Student: The target is a winged helix-turn-helix domain from Propionivibrio, a fold best known for binding DNA. The binder is a nanobody. These are the two starting chains, each numbered straight along the sequence shown.

Target: MKTPDPVTSQAMQRILRVLEKKPNMSVSDISAEAFVGMTTLACGGYIKALKARGCLFISGWRQVNGRFSTPLYSLGNQEDVKRPRVDDSNRDAPGMVRIVETLGHFGPLTYREIAQYSGLSINTVKNSGYLAALIAQGLIHIGDWRRSHGGPMMPVYHPGAGVAAEKPPAVLARDKLRQYRERVRIAARGHGLKALVADLR

Starting nanobody: QVQLVESGGGLVQPGGSLRLSCAASGSTSSISSMGWYRQAPGEQRESVASMFSDGGAAYADSVKGRFTISRDNAKNTVALQMNSLKPEDTAVYYCHALSIGYRRVDFYWGQGTQVTVSS

In silico complex, binder last:
């Protein structure tokens, strides 16, 4: 009996049909949906053969246990996406995963709101370098800015990639003084004056 | 590549309970975490609860203590137990899932299930 050509085998055809419907699949995903064994896909050379024929390429990488170790395949003859460079400082920490998931489920948030919903401490969210690393990885971005009460502008983080919103210009010193004087006048009318009067009584 | 199907919605009296369920199919090994949103007519969609990939949960303040999210990873389902329901909980409830990959976050949504709390 003639051995089937790997491209023309029933298993190969099932793999291609699965990828036609669903991009960005790991070997495990393909195995489950095409009903082809993991050993056949990896050790039997089916994935390698399809890549060599220009039928599929690595279109992405999945994080597993904090590492980008799992290639994702799609139909096409494009260049493989390079595995992300990982050093110990750039590995996804559980806290970094929690931040991305928090933003994905609760929407755009400041670092204080991220801490609130994630359960991470404010110090961990603000000062760990996690936000900067996630921005560098394209997993979150600054999509807006919000003025804190009486203080500096605070970035509002969005899940996923995007164009970073520009930080609004600093309030001019004259404007800050005008704002301070107005706050003092309001306080004197409502709170400060009443407190002073109460003390005299 | 991921399909989400909600079930369990319906009409219930104030003070009653409902259990929503969401079944994921397709490339379910890519799912990092799952959760629930809701949207009342004329209002913005709001987050209700989420189940993080590490098993932790988070809730909107408006539902804390009344709603409980749970996830069965073996069955790729997430459930929302809603107790002590109020008319304000009336909304379409949507299942939501995240997939975190190299330089991308993918979002998946169900079609929604109606919950109506009315006497």
């Amino acid at each position: 009996m003639k051995t089937p050509d790997p491209v023309t085998s029933q298993a190969m055809q099932r793999i291609l049909r699965v990828l036609e419907k669903k991009p960005n699949m790991s070997v495990s995903d393909i195995s489950a949906e095409a009903f082809v064994g993991m050993t056949t896909l990896a050790c039997g050379g089916y994935i390698k053969a399809l890549k060599a024929r220009g039928c599929l390429f690595i279109s992405g990488w999945r994080q597993v246990n904090g590492r980008f170790s799992t290639p994702l395949y799609s139909l096409g003859n494009q260049e493989d996406v390079k595995r992300p460079r990982v050093d110990d400082s750039n590995r996804d920490a559980p806290g970094m995963v929690r931040i991305v998931e928090t933003l994905g489920h609760f929407g755009p948030l400041t670092y204080r709101e991220i801490a609130q919903y994630s359960g991470l401490s404010i110090n961990t969210v603000k000062n760990s370098g996690y936000l900067a690393a996630l921005i560098a990885q394209g997993l979150i971005h600054i999509g807006d800015w919000r003025r804190s009460h009486g203080g500096p502008m605070m970035p509002v983080y969005h899940p996923g990639a995007g164009v970073a919103a520009e930080k609004p210009p600093a309030v001019l010193a004259r404007d800050k003084l005008r704002q301070y004087r107005e706050r003092v006048r309001i306080a004197a009318r409502g709170h400060g004056l009443k407190a002073l009067v109460a003390d005299l009584r | 590549q991921v399909q989400l199907v909600e079930s369990g919605g319906g009409l219930v009296q104030p003070g009653g309970s409902l259990r929503l369920s969401c079944a994921a199919s397709g490339s379910t090994s890519s799912i990092s975490s799952m959760g629930w949103y809701r949207q009342a007519p004329g209002e913005q969609r709001e987050s209700v609860a989420s189940m993080f990939s590490d098993g932790g949960a988070a809730y909107a303040d408006s539902v804390k203590g009344r709603f409980t999210i749970s996830r069965d990873n073996a069955k790729n389902t997430v459930a929302l137990q809603m107790n002590s329901l109020k008319p304000e909980d009336t909304a379409v409830y949507y299942c939501h899932a995240l997939s975190i990959g190299y330089r991308r976050v993918d979002f998946y949504w169900g079609q929604g299930t109606q919950v109506t709390v009315s006497s």

Where does the nanobody sit?

Tutor: Its CDR1 and CDR2 lie along a target helix carrying Arg98, Glu101, His105 and Phe106. That surface mixes positive charge, negative charge and an aromatic ring. CDR3 reaches past it to strands and loops, touching greasy residues such as the target's Phe68, Pro84 and Leu139. The structures here are computer models, and whether each swap helps or hurts binding is likewise a computed prediction that no experiment has confirmed.

Student: The first candidate makes three swaps: Gly56 to Phe in CDR2, and Arg103 to Pro and Asp106 to Glu in CDR3. Gly56 only grazes the target's Arg98, Arg103 hydrogen-bonds to the backbone of Ala136 and rests on Gln137, and Asp106 has no steady contact. Real talk, is this trio bad news for binding?

Tutor: No, good news: predicted binding rises, and all three swaps carry forward. Phe56 now covers the target's Arg98, Ser118 and Gly119, Pro103 pairs backbone to backbone with Ala161, and Glu106 forms a salt bridge with Arg62. Glutamate's extra length may help it reach that arginine, but the swaps came together, so none earns the credit alone.

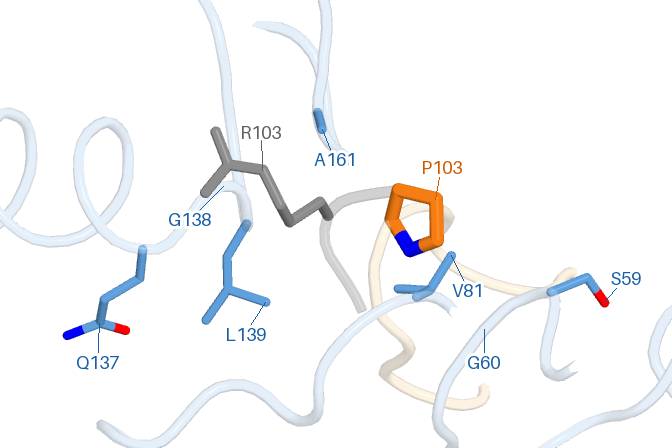
Arg103 to Pro in close-up, with the old side chain gray, the new one orange, and target residues including Gln137 and Ala161 blue. Throughout, dashed lines are the polar contacts of just the one model drawn; the text counts only contacts that most of the models share.

Student: Next, Tyr102 to Asn in CDR3. In the best design so far, Tyr102 pairs with the backbone of the target's Trp61 and rests on Phe68, Val81, Pro84 and Gly138. Rate the swap as positive, negative or null for affinity.

Tutor: Negative, most likely, so Tyr102 stays. In the model the whole nanobody shifts, and Asn102 has no steady contact left. A small polar side chain probably can't replace a large aromatic one in such a greasy pocket.

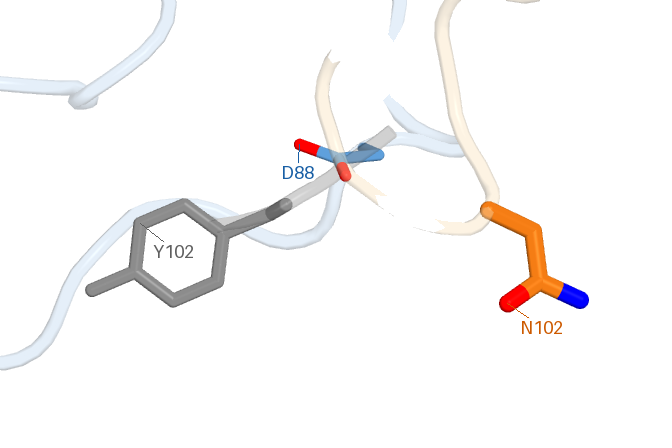
Tyr102 to Asn in close-up, with the old binder laid onto the new pose and the target's Asp88 drawn.

Student: The next candidate changes Phe107 to His, near the end of CDR3. Phe107 rests on the target's Gly104. Estimate whether that improves, impairs or maintains binding.

Tutor: It likely improves predicted binding, and His107 joins the best design so far. Yet the new side chain only skims Gly104, and nearby Ser27 loses its hydrogen bond to the target's Asp29. The contacts don't explain the gain.

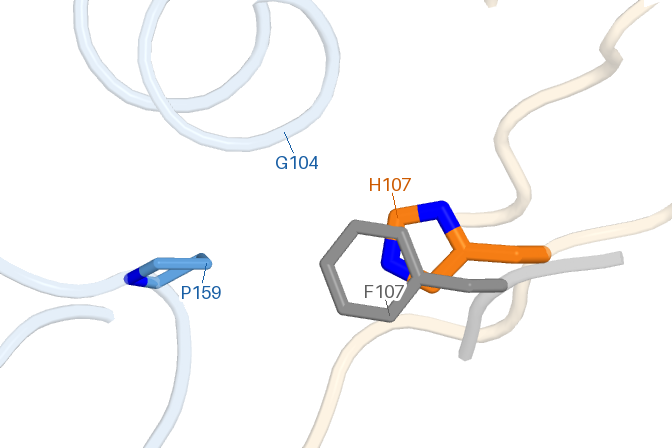
Phe107 to His in close-up, with the target's Gly104 and Pro159 drawn.

Student: Now two swaps together: Met34 to Trp in CDR1 and Phe56 to Ser in CDR2. Met34 just grazes the target's His105, while Phe56 covers Arg98, Ser118 and Gly119. What would you expect them to do to the strength of binding, if anything?

Tutor: Probably weaken it, by prediction, so neither is kept. Trp34 touches His105 no more than Met34 did. Ser56 gains a hydrogen bond to Arg98 but gives up Ser118 and Gly119. Losing the broad aromatic surface at 56 may be part of the cost, though the pair can't be separated.

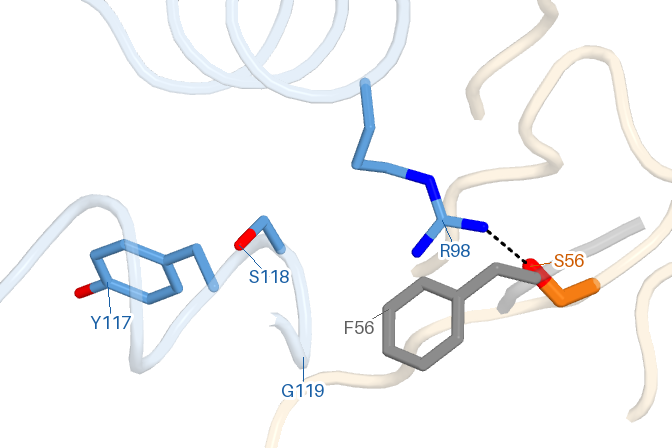
Phe56 to Ser in close-up, with the target's Arg98, Tyr117, Ser118 and Gly119 drawn.

Student: Statement: swapping Ser30 to Thr in CDR1 and Tyr102 to Lys in CDR3 would impair recognition of the target. Ser30 rests on the target's Arg62. Tyr102 keeps its backbone pairing with Trp61 and its greasy surroundings, which now include Ala161. True?

Tutor: True, recognition is predicted to be impaired, and both swaps are dropped. The pose shifts again, and neither Thr30 nor Lys102 finds a steady contact. A charged lysine is likely a poor substitute for tyrosine among greasy residues, but Thr30 came along with it, so the blame can't be assigned from this candidate alone.

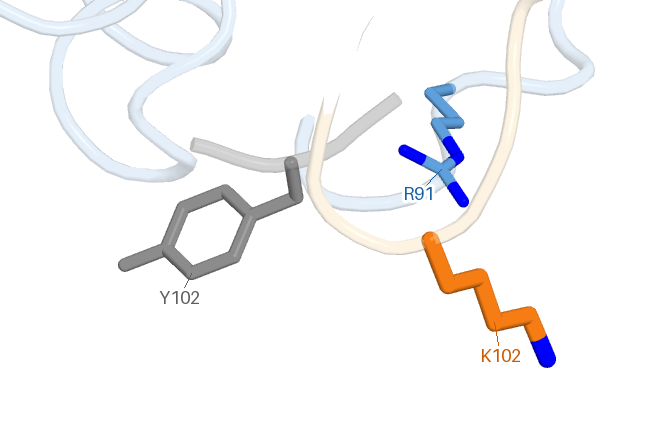
Tyr102 to Lys in close-up, with the old binder laid onto the new pose and the target's Arg91 drawn.

Student: Tyr102 to Asn returns, this time with His107 in place. Tyr102 still pairs with the target's Trp61 and rests on Phe68, Val81, Pro84, Gly138 and Ala161. Real talk, is it bad news for binding here?

Tutor: Yes, predicted binding suffers badly, and Tyr102 stays. Asn102 keeps contact only with Trp61 and Phe68, and the salt bridge between the binder's Glu106 and the target's Arg62 disappears too. As before, asparagine is probably too small and too polar to fill the tyrosine's place.

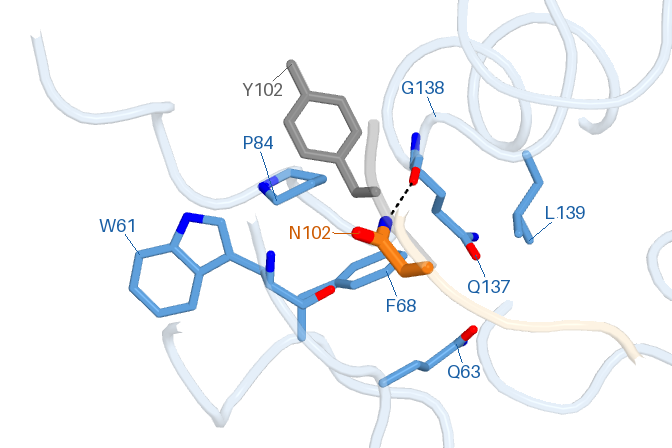
Tyr102 to Asn in close-up, with target residues including Trp61, Phe68, Pro84 and Gly138 drawn.

Student: The next candidate pairs Ser33 to Asp in CDR1 with Ser50 to Asn in CDR2. Both serines hydrogen-bond to the target's His105, and Ser50 also rests on Phe106. Rate the pair as positive, negative or null for affinity.

Tutor: Negative, most likely, so both serines remain. Asp33 ends up close to the target's Glu101, and two negative charges side by side should repel. Asn50 keeps its hydrogen bond to His105 but loses Phe106. The charge clash is a likely contributor, not a proven sole cause.

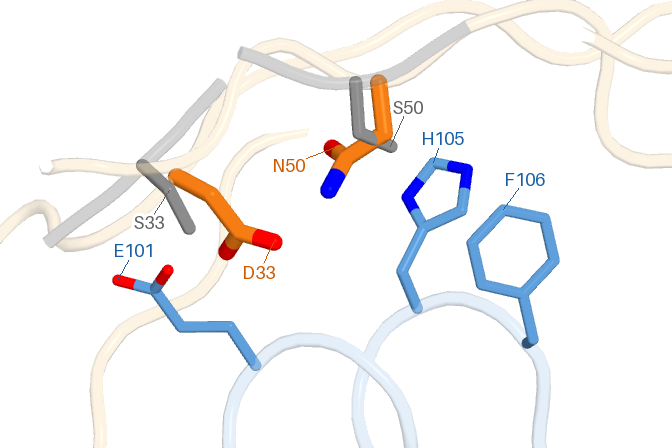
Ser33 to Asp and Ser50 to Asn in close-up, with the target's Glu101, His105 and Phe106 drawn.

Student: Three CDR2 swaps come next: Ser53 to Gly, Asp54 to Leu and Phe56 to Tyr. Ser53 hydrogen-bonds to the target's Glu101 through both backbone and side chain, Asp54 forms a salt bridge with Arg98, and Phe56 covers Arg98, Ser118 and Gly119. Estimate whether they improve, impair or maintain binding.

Tutor: They likely impair it, with a large predicted drop, and none is kept. The model no longer places the nanobody reliably, so the new contacts can't be read. Leucine has no charge to offer Arg98, which may matter, but the three swaps can't be told apart.

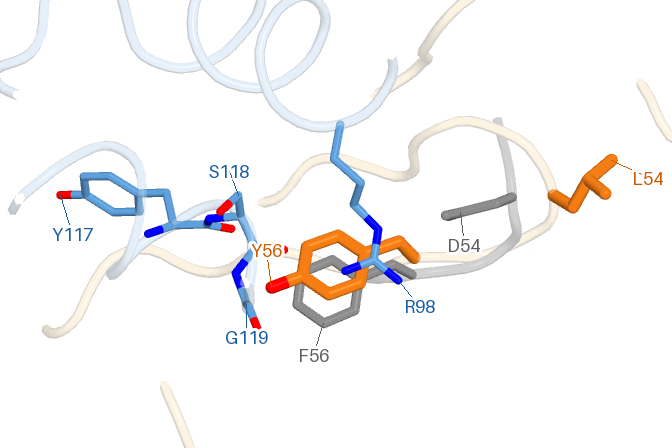
Phe56 to Tyr and Asp54 to Leu in close-up, with the variant laid onto the earlier design's pose and target residues including Arg98 and Ser118 drawn.

Student: Gly101 to Leu, in CDR3, is next. Gly101 only brushes the target's Trp61, Arg62, Gln63 and Phe68. What would you expect this swap to do to the strength of binding, if anything?

Tutor: Probably nothing, by prediction, so Gly101 stays. Leu101 does settle against the target's Arg62 and Leu72. Elsewhere, though, Gln1 loses its hydrogen bond to Asp29 and Ser30 leaves Arg62, which may offset the added greasy contact.

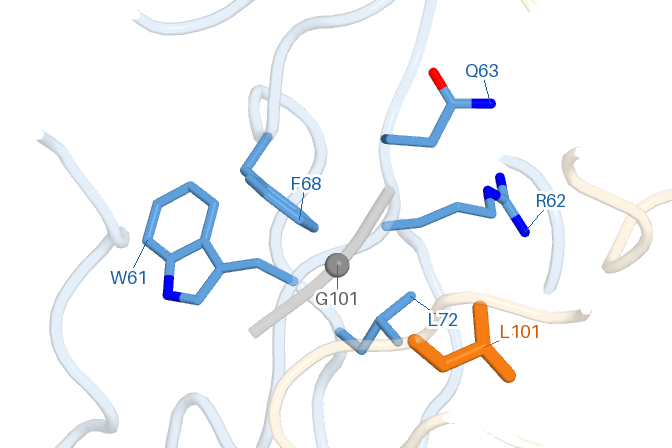
Gly101 to Leu in close-up, with the target's Trp61, Arg62, Gln63, Phe68 and Leu72 drawn.

Student: Statement: swapping Ser30 to Ala in CDR1 would impair recognition of the target. Ser30 rests on the target's Arg62. True?

Tutor: Not true; predicted recognition stays steady, and Ser30 is retained. Ala30 rests on Arg62 just as the serine did, so the lost hydroxyl seems to contribute little.

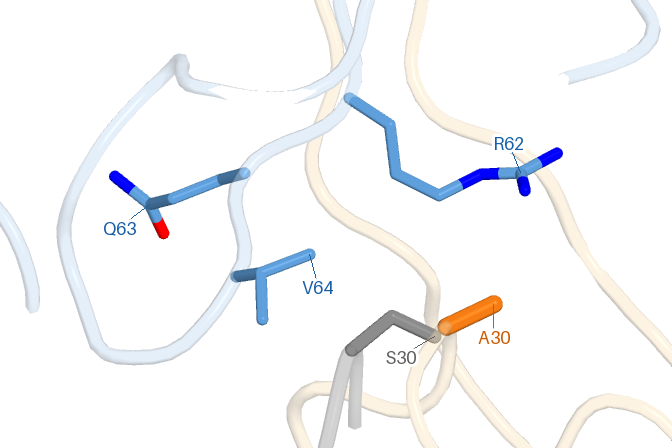
Ser30 to Ala in close-up, with the target's Arg62, Gln63 and Val64 drawn.

Student: Next door in CDR1, Ser27 to Asn. Ser27 has only light contact with the target's Ser28 and Asp29. Real talk, is this swap bad news for binding?

Tutor: No, it's neutral news in the predictions, and Ser27 stays. Asn27 adds only a faint touch on Arg62. A residue this lightly engaged probably has little influence.

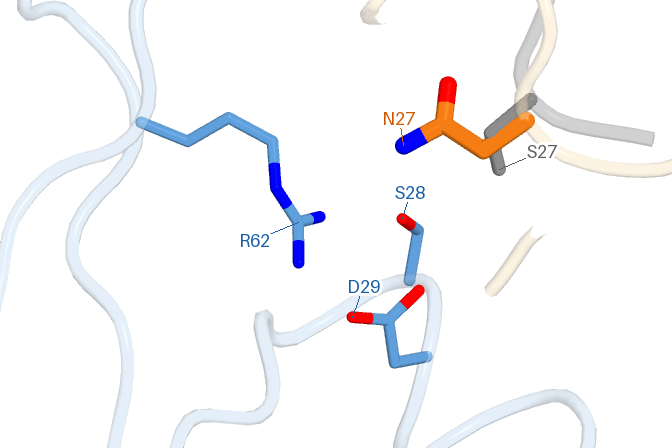
Ser27 to Asn in close-up, with the target's Ser28, Asp29 and Arg62 drawn.

Student: The next candidate combines Phe52 to Ile in CDR2 with Tyr108 to Leu at the end of CDR3. Phe52 spreads over the target's Arg98, Glu101, Thr102, His105 and Phe106, while Tyr108 merely brushes Arg62. Rate the pair as positive, negative or null for affinity.

Tutor: Positive, most likely, and both swaps carry forward. Ile52 keeps only Arg98 and Glu101, Leu108 has no steady contact, and Ser33 and Ser50 lose their hydrogen bonds to His105. The contacts shrink while the prediction improves, so they don't explain the result.

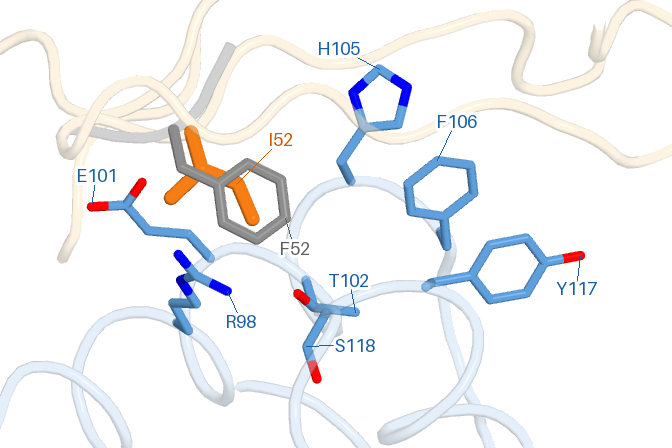
Phe52 to Ile in close-up, with target residues including Arg98, Glu101, His105 and Phe106 drawn.

Student: Now Pro103 to Thr with Arg104 to Glu, both in CDR3. Pro103 pairs backbone to backbone with the target's Ala161. Arg104 hydrogen-bonds to Asn24 and to the backbone of Ser59. Estimate whether they improve, impair or maintain binding.

Tutor: They likely impair it, and the predicted loss is large, so both original residues stay. No dependable pose emerges, leaving the new contacts unknown. Glutamate is shorter than arginine and opposite in charge, so it may fail to replace those hydrogen bonds, but Thr103 could share the blame.

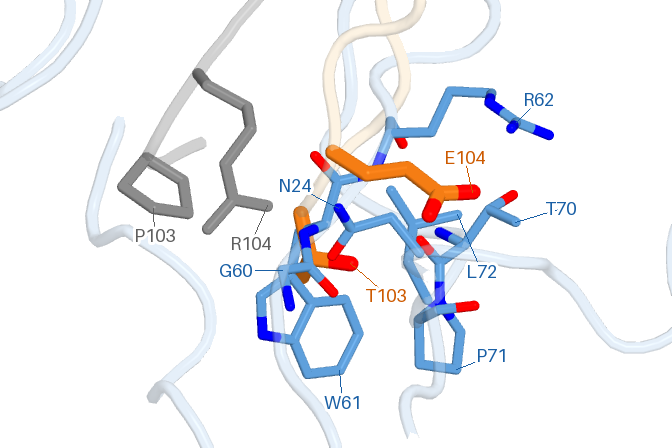
Pro103 to Thr and Arg104 to Glu in close-up, with the variant laid onto the earlier design's pose and target residues including Asn24 and Trp61 drawn.

Student: Position 52 changes again, Ile52 to Thr, alongside Ser99 to Phe in CDR3. Ile52 rests on the target's Arg98 and Glu101; Ser99 has no steady contact. What would you expect the pair to do to the strength of binding, if anything?

Tutor: Probably strengthen it, by prediction, and both join the best design so far. Thr52 keeps Arg98, Phe99 now lies against Arg62, and Ser32 gains a hydrogen bond to Glu101. The large ring at 99 may help by adding contact where serine had none, though the pair isn't separated.

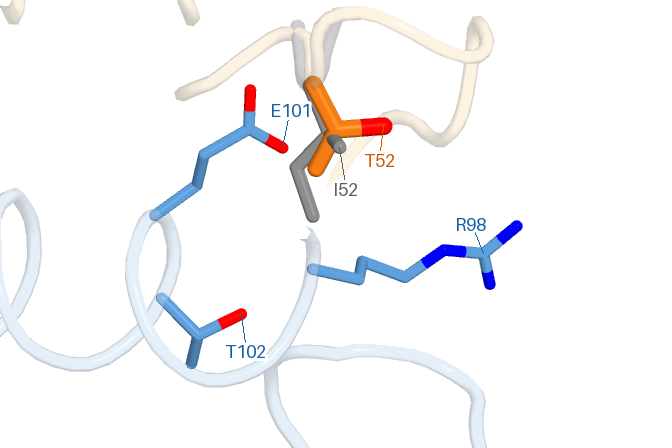
Ile52 to Thr in close-up, with the target's Arg98, Glu101 and Thr102 drawn.

Student: Statement: swapping Ser53 to Ala in CDR2 would impair recognition of the target. Ser53 hydrogen-bonds to the target's Glu101 through both backbone and side chain. True?

Tutor: Not true; predicted recognition stays steady, and Ser53 is kept. Ala53 retains the backbone hydrogen bond, which suggests that the side chain's own bond is dispensable.

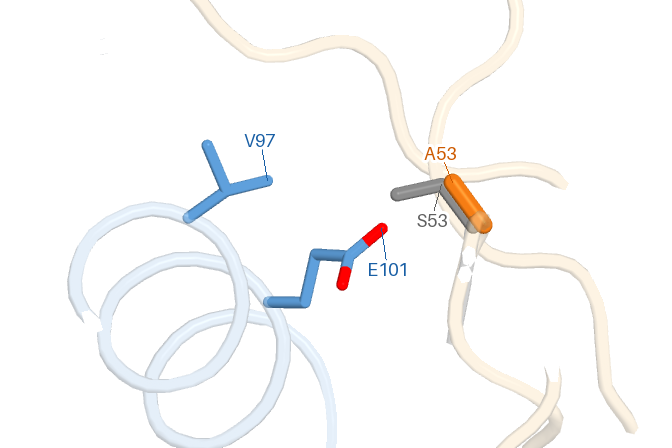
Ser53 to Ala in close-up, with the target's Val97 and Glu101 drawn.

Student: Another trio: Phe56 to Leu and Ala58 to Val in CDR2, plus Gly101 to Arg in CDR3. Phe56 covers the target's Arg98, Ser118 and Gly119, Ala58 rests on Phe106 and Tyr117, and Gly101 brushes several residues, Arg62 among them. Real talk, is it bad news for binding?

Tutor: Yes, predicted binding suffers heavily, and all three are rejected. The model finds no reliable pose, so the new contacts stay unknown. Arg101 would bring positive charge near the target's Arg62, a plausible problem, but the other two swaps could matter as much.

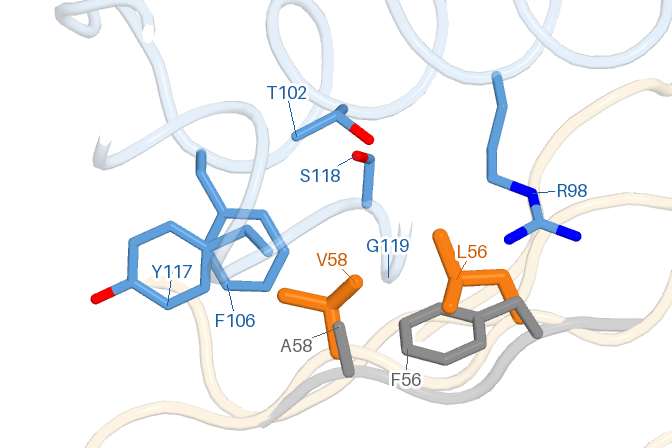
Phe56 to Leu and Ala58 to Val in close-up, with the variant laid onto the earlier design's pose and target residues including Arg98, Phe106 and Tyr117 drawn.

Student: Which design finishes as the overall best?

Tutor: The one carrying Thr52, Phe56, Phe99, Pro103, Glu106, His107 and Leu108. It is predicted to bind far better than the start.

Final nanobody: QVQLVESGGGLVQPGGSLRLSCAASGSTSSISSMGWYRQAPGEQRESVASMTSDGFAAYADSVKGRFTISRDNAKNTVALQMNSLKPEDTAVYYCHALFIGYPRVEHLWGQGTQVTVSS

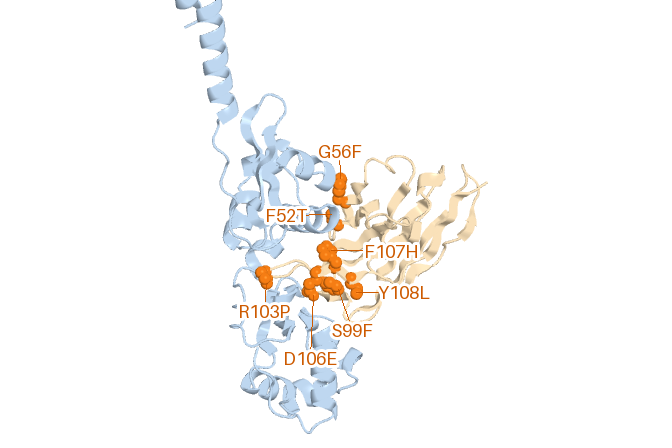
The whole final complex, with the target pale blue, the binder pale orange, and side chains that differ from the start shown as orange spheres.

Student: So what does this target want from a binder?

Tutor: The predictions favor a large aromatic at 102, set among the target's Phe68, Val81, Pro84 and Gly138. This is the firmest lesson: asparagine failed there twice on its own, and lysine failed alongside another swap. They also favor keeping phenylalanine at 56 over Arg98, since serine, tyrosine and leucine all appeared in losing candidates, though never alone.

Charge should complement the target. Asp54 and Glu106 answer Arg98 and Arg62, while Arg104 hydrogen-bonds to Asn24 and Ser59. Avoid adding negative charge at 33, near Glu101, and be wary of positive charge at 101, near Arg62; both warnings come from combined swaps. Small residues suit 33 and 50, facing His105.

Position 52 accepts smaller side chains than phenylalanine, and an aromatic at 99 looks useful, again from paired swaps. Histidine at 107 is favored on its own evidence, for reasons the contacts don't show. Positions 27, 30 and 53 look forgiving: Asn27, Ala30 and Ala53 each changed little, so effort is better spent elsewhere.